The target is 5-formyltetrahydrofolate cyclo-ligase from Gammaproteobacteria.

Target sequence: MSVDRQLIRKQIRQIRRALSPEQQNLAEHQATAHMLSVLNTLGPKRVAIYLSHDGELNTNSLIAALWQQNIEVVLPRLHPFSQGNLQFYHYHRETPMVVNPYGIAEPKLDIQTLRSTDSIDVMITPLVAFDHQGNRMGMGKGFYDRTLAHRRVSAKGGKTPLAIGFAHTCQQVPSLPCEAWDIPLEMLITPEKIFDFSACVQHIE

Starting minibinder sequence: SDSDDENEEQERELRRRARNQRRQLRRFRRIMRKLRKKYKGDSKLHKALIRYFRIQNKNFKNIIEGYEEMIRELRR

Predicted structure:
Amino acid sequence: MSVDRQLIRKQIRQIRRALSPEQQNLAEHQATAHMLSVLNTLGPKRVAIYLSHDGELNTNSLIAALWQQNIEVVLPRLHPFSQGNLQFYHYHRETPMVVNPYGIAEPKLDIQTLRSTDSIDVMITPLVAFDHQGNRMGMGKGFYDRTLAHRRVSAKGGKTPLAIGFAHTCQQVPSLPCEAWDIPLEMLITPEKIFDFSACVQHIE
Amino acid sequence: SDSDDENEEQERELRRRARNQRRQLRRFRRIMRKLRKKYKGDSKLHKALIRYFRIQNKNFKNIIEGYEEMIRELRR
């Protein structure tokens, strides 16, 4: 058991949970604007995101903006057969919602709304902590690392989905202990800054 | 060396994960065959199960191939 990783998780979650409603609202506004600027450049048709909980940077304004732009939004669920993996389901304005056993709102399961993971252009990835190299640390279950590790080359030639973090500024740490399985982010958005951990692809016309 | 031992341990874990996924895929296929047969008379549900089966097969295939690729990278 890694004490350093558990300590980092505990400290960051406490700091994040202590943000006031006003701080959370301002952070949501600022980070959403930054993310939309990046997404407008990328032009995705399908974006995976999550519903915020436990003091996470709120995703509601971003989801609403994605819908406004006719971008398809998908949300994760645990894979019912492939333990340790995620599946993604279409999420729209009329999606029925239920409360799961943990008290967290999630979309009502509908097998007709399943989307293949390789059809996702951008995956907005939750995290507890990140560093300046683009390393991220989640809750320790490895779901997003496994999802990103299984990425396939798209018809357009790049690996999809592109992983973009969405986090409060206070979730940055100087350095994260990396595991061999960890997949670093390509980009990360905070209220204050856009981090680009990949070289910009130069498009030749 | 410690580097060689770590790679062997990582390869064993990846192989274990790949075997587990293949087992779960076989279980999934068995269940889906029963459900597709049971609901053949309900055209709307039957179509939904066929689509679900196709997408799930692709997701499983990508996961399994992902583990196999990781193993190949370790052997390089």

All structures and binding outcomes here are computed predictions, not measurements.

## Round 1: p.Ile55Lys

Ile55, in the binder's second helix, rests against target Leu114 and Ser116. If p.Ile55Lys is tested, it should come out far behind the incumbent, the best design so far and here the starting one. No reliable bound arrangement emerges, probably because a charged side chain is costly to bury against a leucine. Ile55 stays.

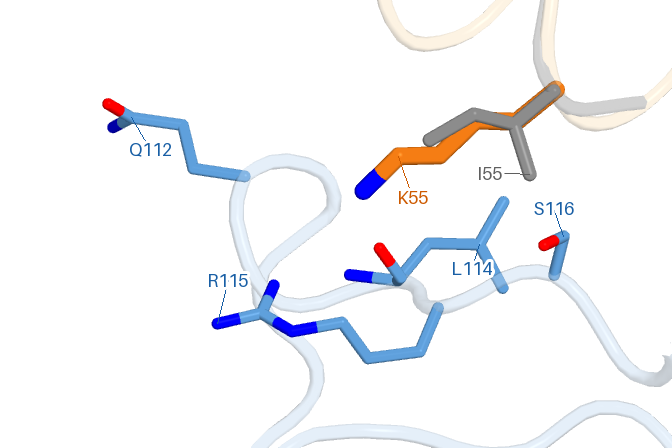
The p.Ile55Lys variant is overlaid on the earlier pose near target Leu114 and Ser116, with the old side chain gray, the new one orange and target residues blue. In every panel, a dashed line is a polar contact in that particular model; the text goes by what most predictions agree on, which may be fewer bonds.

## Round 2: p.Glu65Trp

Binder Glu65, in the second helix, forms a salt bridge with target Arg152. Predicted engagement of the target by the p.Glu65Trp variant persists essentially unchanged. Tryptophan lies against Arg152, which loses its contact with binder Asn62. Ring packing may compensate for the missing charge pair. The edit is not kept.

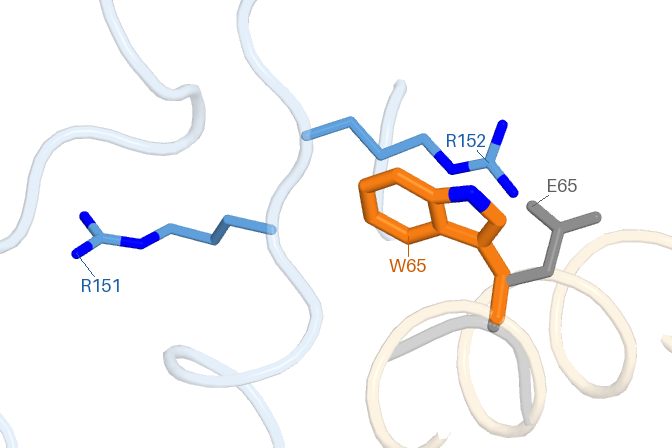
The p.Glu65Trp edit appears beside target Arg151 and Arg152.

## Round 3: p.Tyr67Arg

Further along that helix, binder Tyr67 leans on target His150. With p.Tyr67Arg in place, the target is expected to be engaged far worse than by the incumbent. The binder cannot be placed with confidence, which suggests that a flexible cation is a poor substitute for this aromatic ring. Tyr67 stays.

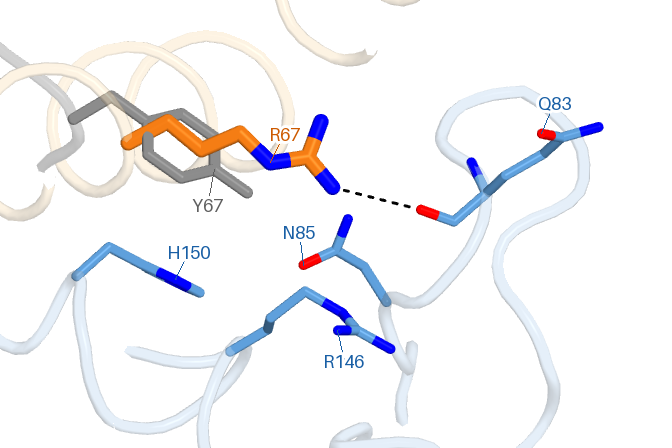
Target Asn85, Arg146 and His150 are drawn with p.Tyr67Arg.

## Round 4: p.Leu14Ile

Leu14, in the binder's first helix, has no lasting contact with the target. With p.Leu14Ile on the binder, computed affinity roughly matches the incumbent's. Isoleucine reaches target Trp181, and binder Glu69 gains a salt bridge with target Arg152. These added contacts bring no evident benefit, and leucine is retained.

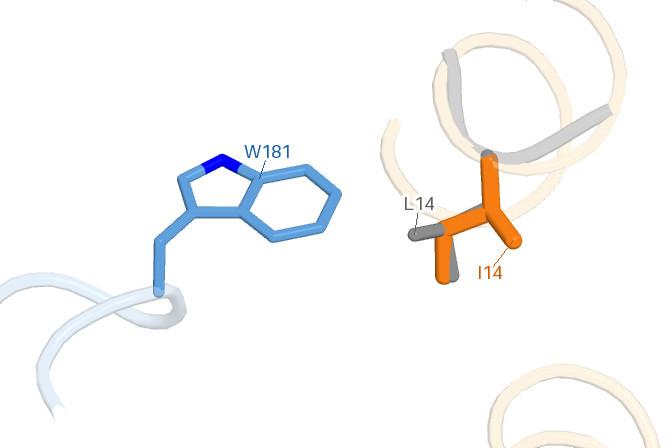
The p.Leu14Ile edit is shown with target Trp181.

## Round 5: p.Leu14Phe

The same binder leucine, without a steady target partner, now becomes aromatic. What happens to predicted binding with p.Leu14Phe is that it stays about level. Phenylalanine meets target Trp181. Binder Arg17 moves away from the like charge of target Arg146, while binder Gln24 loses target Phe81, so gains and losses may cancel. The incumbent stands.

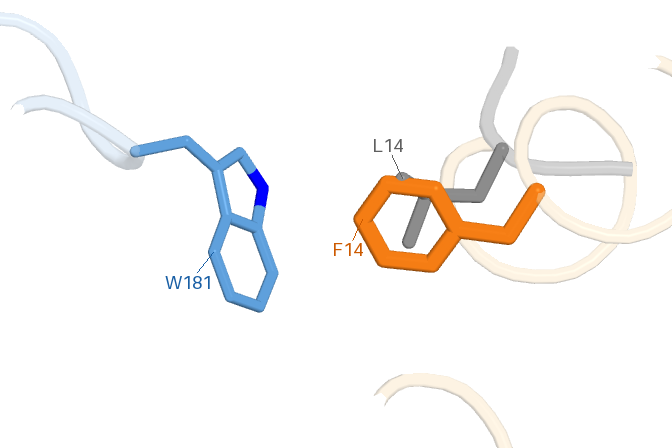
Target Trp181 is drawn beside p.Leu14Phe.

## Round 6: p.Met70Ile

Binder Met70, late in the second helix, sits against target Ala149. The p.Met70Ile variant is modelled as a looser binder than the incumbent. Isoleucine only grazes target Ala149 and Ala180, so its shorter, branched side chain probably lacks the necessary reach. Met70 stays.

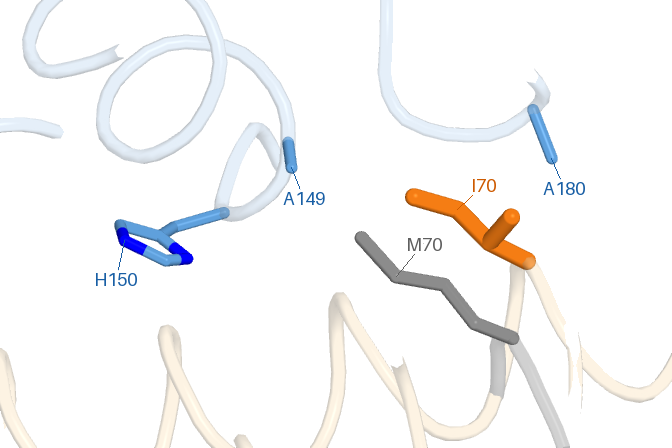
The p.Met70Ile edit appears with target Ala149, His150 and Ala180.

## Round 7: p.Asn62Asp

Binder Asn62, in the second helix, hydrogen-bonds to target Asp118 and touches target Arg152. If p.Asn62Asp is tested, it should come out ahead of the incumbent. Aspartate keeps the Arg152 contact but trades the hydrogen bond for a like charge near Asp118, so local contacts do not readily explain the gain. New hydrogen bonds from binder Asn59 to target His79 and Gln87 may contribute. This variant becomes the incumbent.

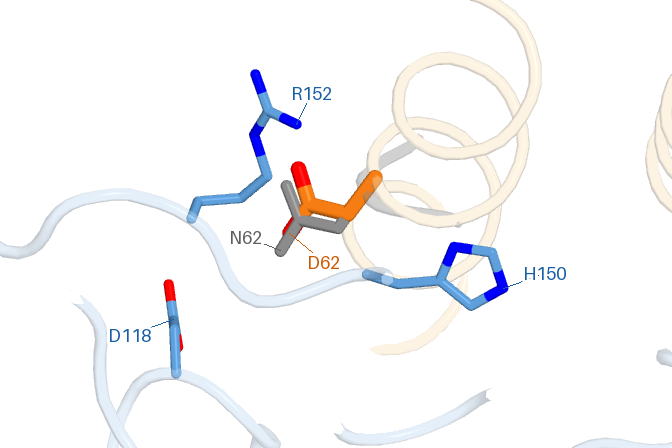
Target Asp118, His150 and Arg152 are shown with p.Asn62Asp.

## Round 8: p.Tyr52Trp

Binder Tyr52, in the second helix, covers target Ile111 and Leu114. Predicted engagement of the target by the p.Tyr52Trp variant wanes. Yet tryptophan keeps both partners and adds target Pro80 and Phe81, while binder Gln10 and Glu13 reach the target loop from Glu179 to Trp181. The contacts do not explain the loss, though the larger ring may fit awkwardly. Tyr52 stays.

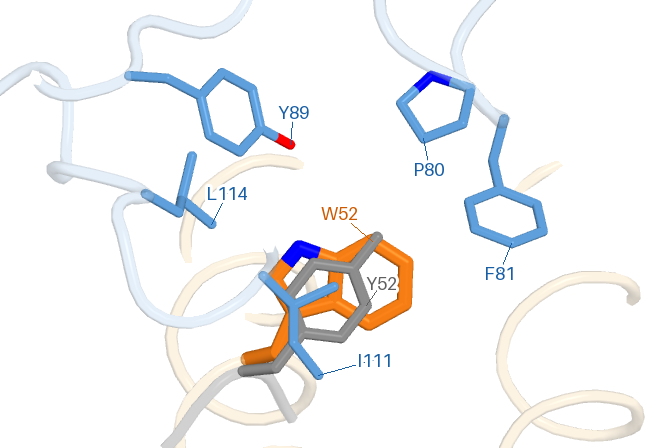
The p.Tyr52Trp edit is drawn among target Pro80, Phe81, Ile111 and Leu114.

## Round 9: p.Arg51Met

Next door on the binder, Arg51 hydrogen-bonds to the backbone of target Gln112 and Leu114, despite the nearby positive charge of target Arg115. With p.Arg51Met in place, the target is predicted to be engaged far worse than by the incumbent. Methionine holds no persistent contact. The backbone bonds, which its side chain cannot donate, appear to outweigh any relief from repulsion. Arg51 stays.

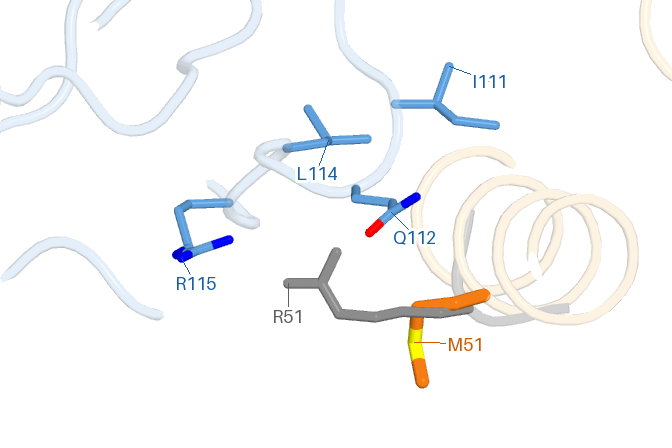
Target Gln112, Leu114 and Arg115 appear with p.Arg51Met.

## Round 10: p.Tyr52Glu

This edit puts an acid where binder Tyr52 meets target Ile111 and Leu114. With p.Tyr52Glu on the binder, computed affinity decreases sharply relative to the incumbent. No dependable complex is found. Glutamate would probably have to shed water against a nonpolar patch that offers little in return. The edit is dropped.

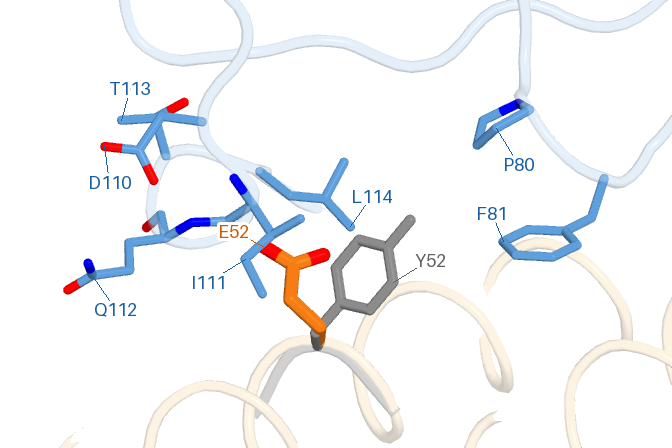
The p.Tyr52Glu variant is overlaid on the earlier pose near target Phe81, Ile111 and Leu114.

## Round 11: p.Gln56Thr

Binder Gln56, midway along the second helix, hydrogen-bonds to target His79 and Gln87 and touches target Leu114. What happens to predicted binding with p.Gln56Thr is that it goes up. Threonine keeps only the Gln87 bond. Among other shifts, binder Tyr52 gains target Phe81, and binder Gln24 bonds to the backbone of target Gln83. A smaller polar residue may let its neighbours settle more favorably. The edit joins p.Asn62Asp in the incumbent.

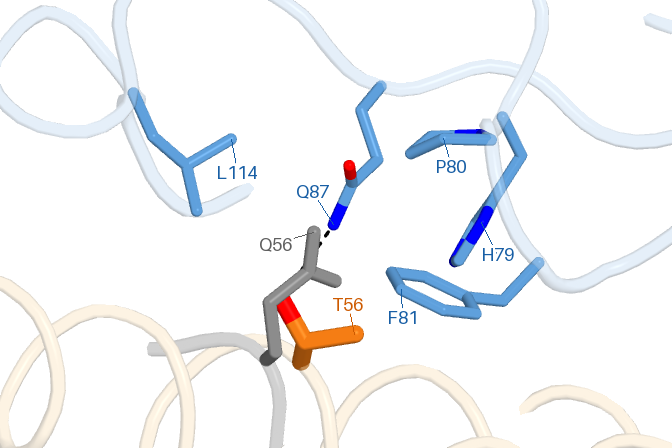
The p.Gln56Thr edit is shown with target His79, Phe81, Gln87 and Leu114.

## Round 12: p.Leu14Asn

Binder Leu14, still without a stable target contact, now becomes polar. The p.Leu14Asn variant is modelled as a much looser binder than the incumbent, and its placement is uncertain. Since isoleucine and phenylalanine are tolerated in earlier rounds, hydrophobic character seems to matter, perhaps for the binder's own fold. Asparagine is also a poor helix former. Leu14 stays.

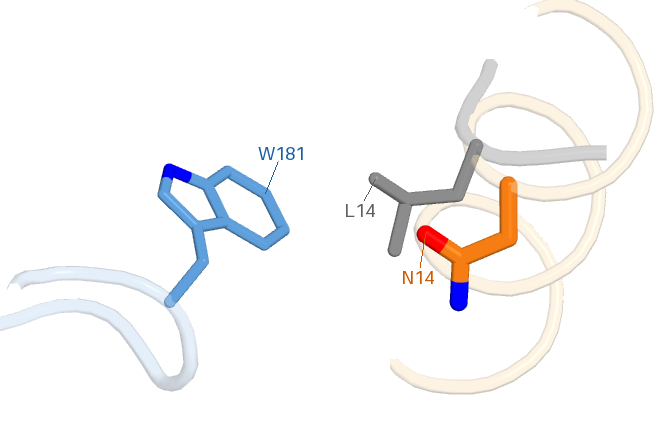
The p.Leu14Asn variant is overlaid on the earlier pose beside target Trp181.

## Round 13: p.Arg27Lys

Binder Arg27, in the first helix, only brushes target Phe81. If p.Arg27Lys is tested, it should come out about level with the incumbent. Lysine has no regular target partner, but it preserves the charge, and the lost contact probably contributes little. The edit is not carried forward.

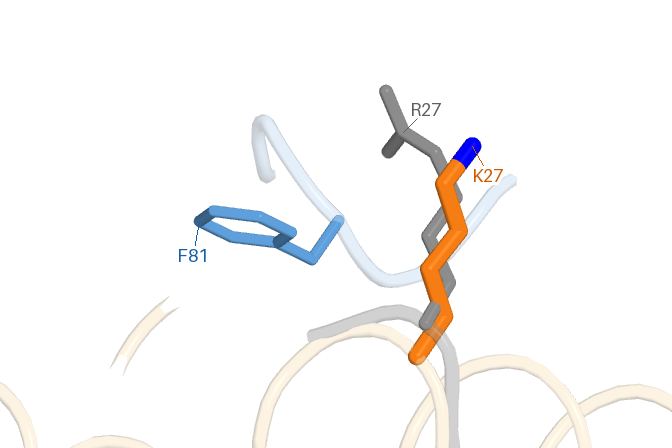
Target Phe81 is drawn with p.Arg27Lys.

## Round 14: p.Tyr52Val

Binder Tyr52 now contacts target Phe81, Ile111 and Leu114. Predicted engagement of the target by the p.Tyr52Val variant remains about the same. Valine keeps only Ile111, and the binder shifts. Its Gln21 loses hydrogen bonds to target Ser82 and Gln83, while its Gln10 bonds to the backbone of target Ala180 and its Glu13 and Arg17 meet target Trp181. The new contacts may offset those lost. Tyr52 is retained.

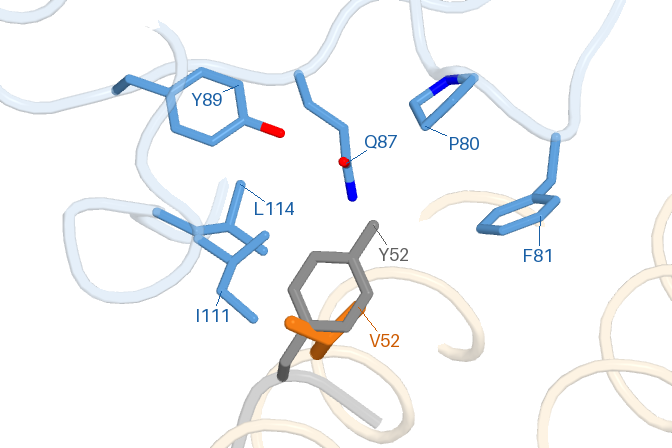
The p.Tyr52Val edit appears among target Phe81, Gln87, Ile111 and Leu114.

## Round 15: p.Asn59Glu

Binder Asn59, in the second helix, hydrogen-bonds to target His79. With p.Asn59Glu in place, the target is expected to be engaged better than by the incumbent. Glutamate bonds instead to Gln87, on a target strand. Binder Tyr52 also gains contact with Gln87, while binder Ile63 loses target Asn85. The longer side chain may be better placed to accept a bond from the Gln87 amide. The edit is kept.

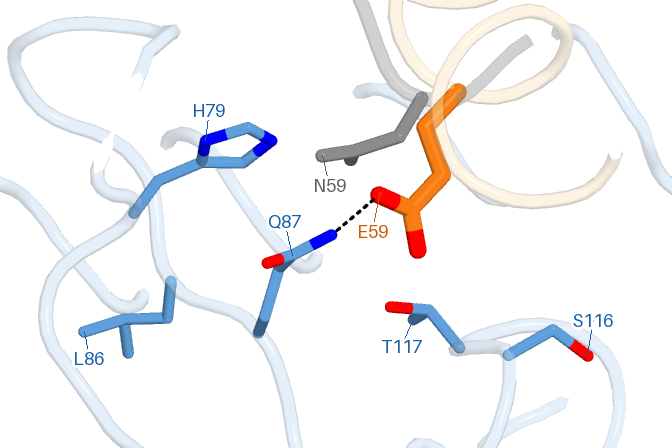
Target His79, Gln87 and Thr117 are shown with p.Asn59Glu.

## Round 16: p.Asp62Asn

Binder Asp62 by now only skims target His150, and this edit restores the original asparagine. With p.Asp62Asn on the binder, computed affinity increases relative to the incumbent. Asparagine settles against His150. Binder Gln10 and Glu13 gain target Ala180 and Trp181, respectively, and binder Gln21 switches from target Ser82 to Asn85, although binder Phe60 and Ile63 lose some packing. With binder Glu59 now a helical turn away, a neutral residue may avoid crowding negative charges near target Asp118. The reversal is kept.

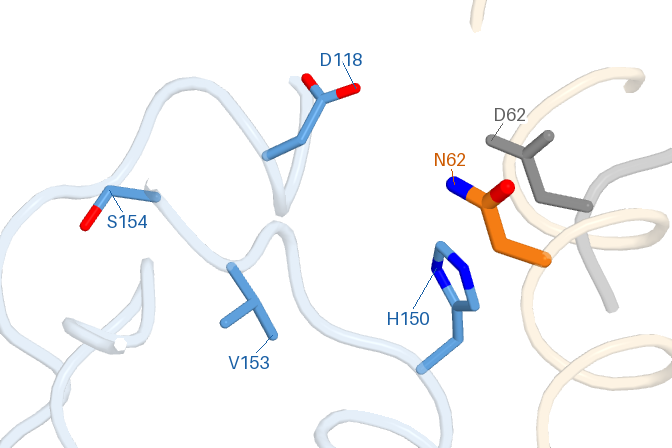
The p.Asp62Asn edit is drawn with target Asp118 and His150.

## What the target wants

The best design overall carries p.Gln56Thr/p.Asn59Glu. It is predicted to bind far better than the start, through a confidently modelled interface.

Final sequence: SDSDDENEEQERELRRRARNQRRQLRRFRRIMRKLRKKYKGDSKLHKALIRYFRITNKEFKNIIEGYEEMIRELRR

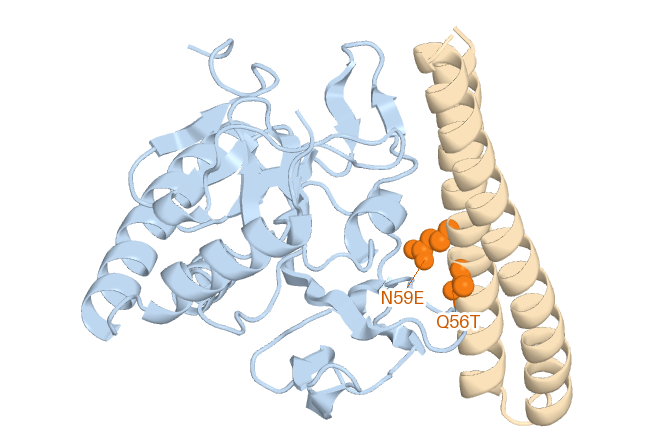
The whole final complex is shown with the target pale blue, the binder pale orange and the side chains of p.Gln56Thr/p.Asn59Glu as orange spheres.

The predictions favor a second helix that combines nonpolar packing with well-placed hydrogen bonds. Binder Tyr52 and Ile55 cover the target's Ile111 and Leu114 patch, while binder Arg51 donates to the adjacent target backbone. A small polar side chain at binder position 56 and a longer acceptor at 59 share target Gln87, with Glu59 also reaching the backbone of target Thr117. In that setting neutral asparagine is preferred at binder position 62, although aspartate is preferred in the starting background, so an edit's value depends on its neighbours.

They also favor long, flexible methionine at binder position 70, against target Ala149 and Trp181, along with tyrosine over arginine at 67 and a hydrophobic residue at 14. In the final model, binder Leu14 and its first-helix neighbours gather on target Trp181. Binder Phe28 and Ile31 cover target Phe81, though no round tests them, and binder positions 27 and 65 tolerate the replacements tried.

The predictions argue against glutamate or bulky tryptophan at binder position 52, lysine at 55, asparagine at 14, isoleucine at 70, and giving up the hydrogen bonds of Arg51. Extra contacts alone do not ensure better predicted binding.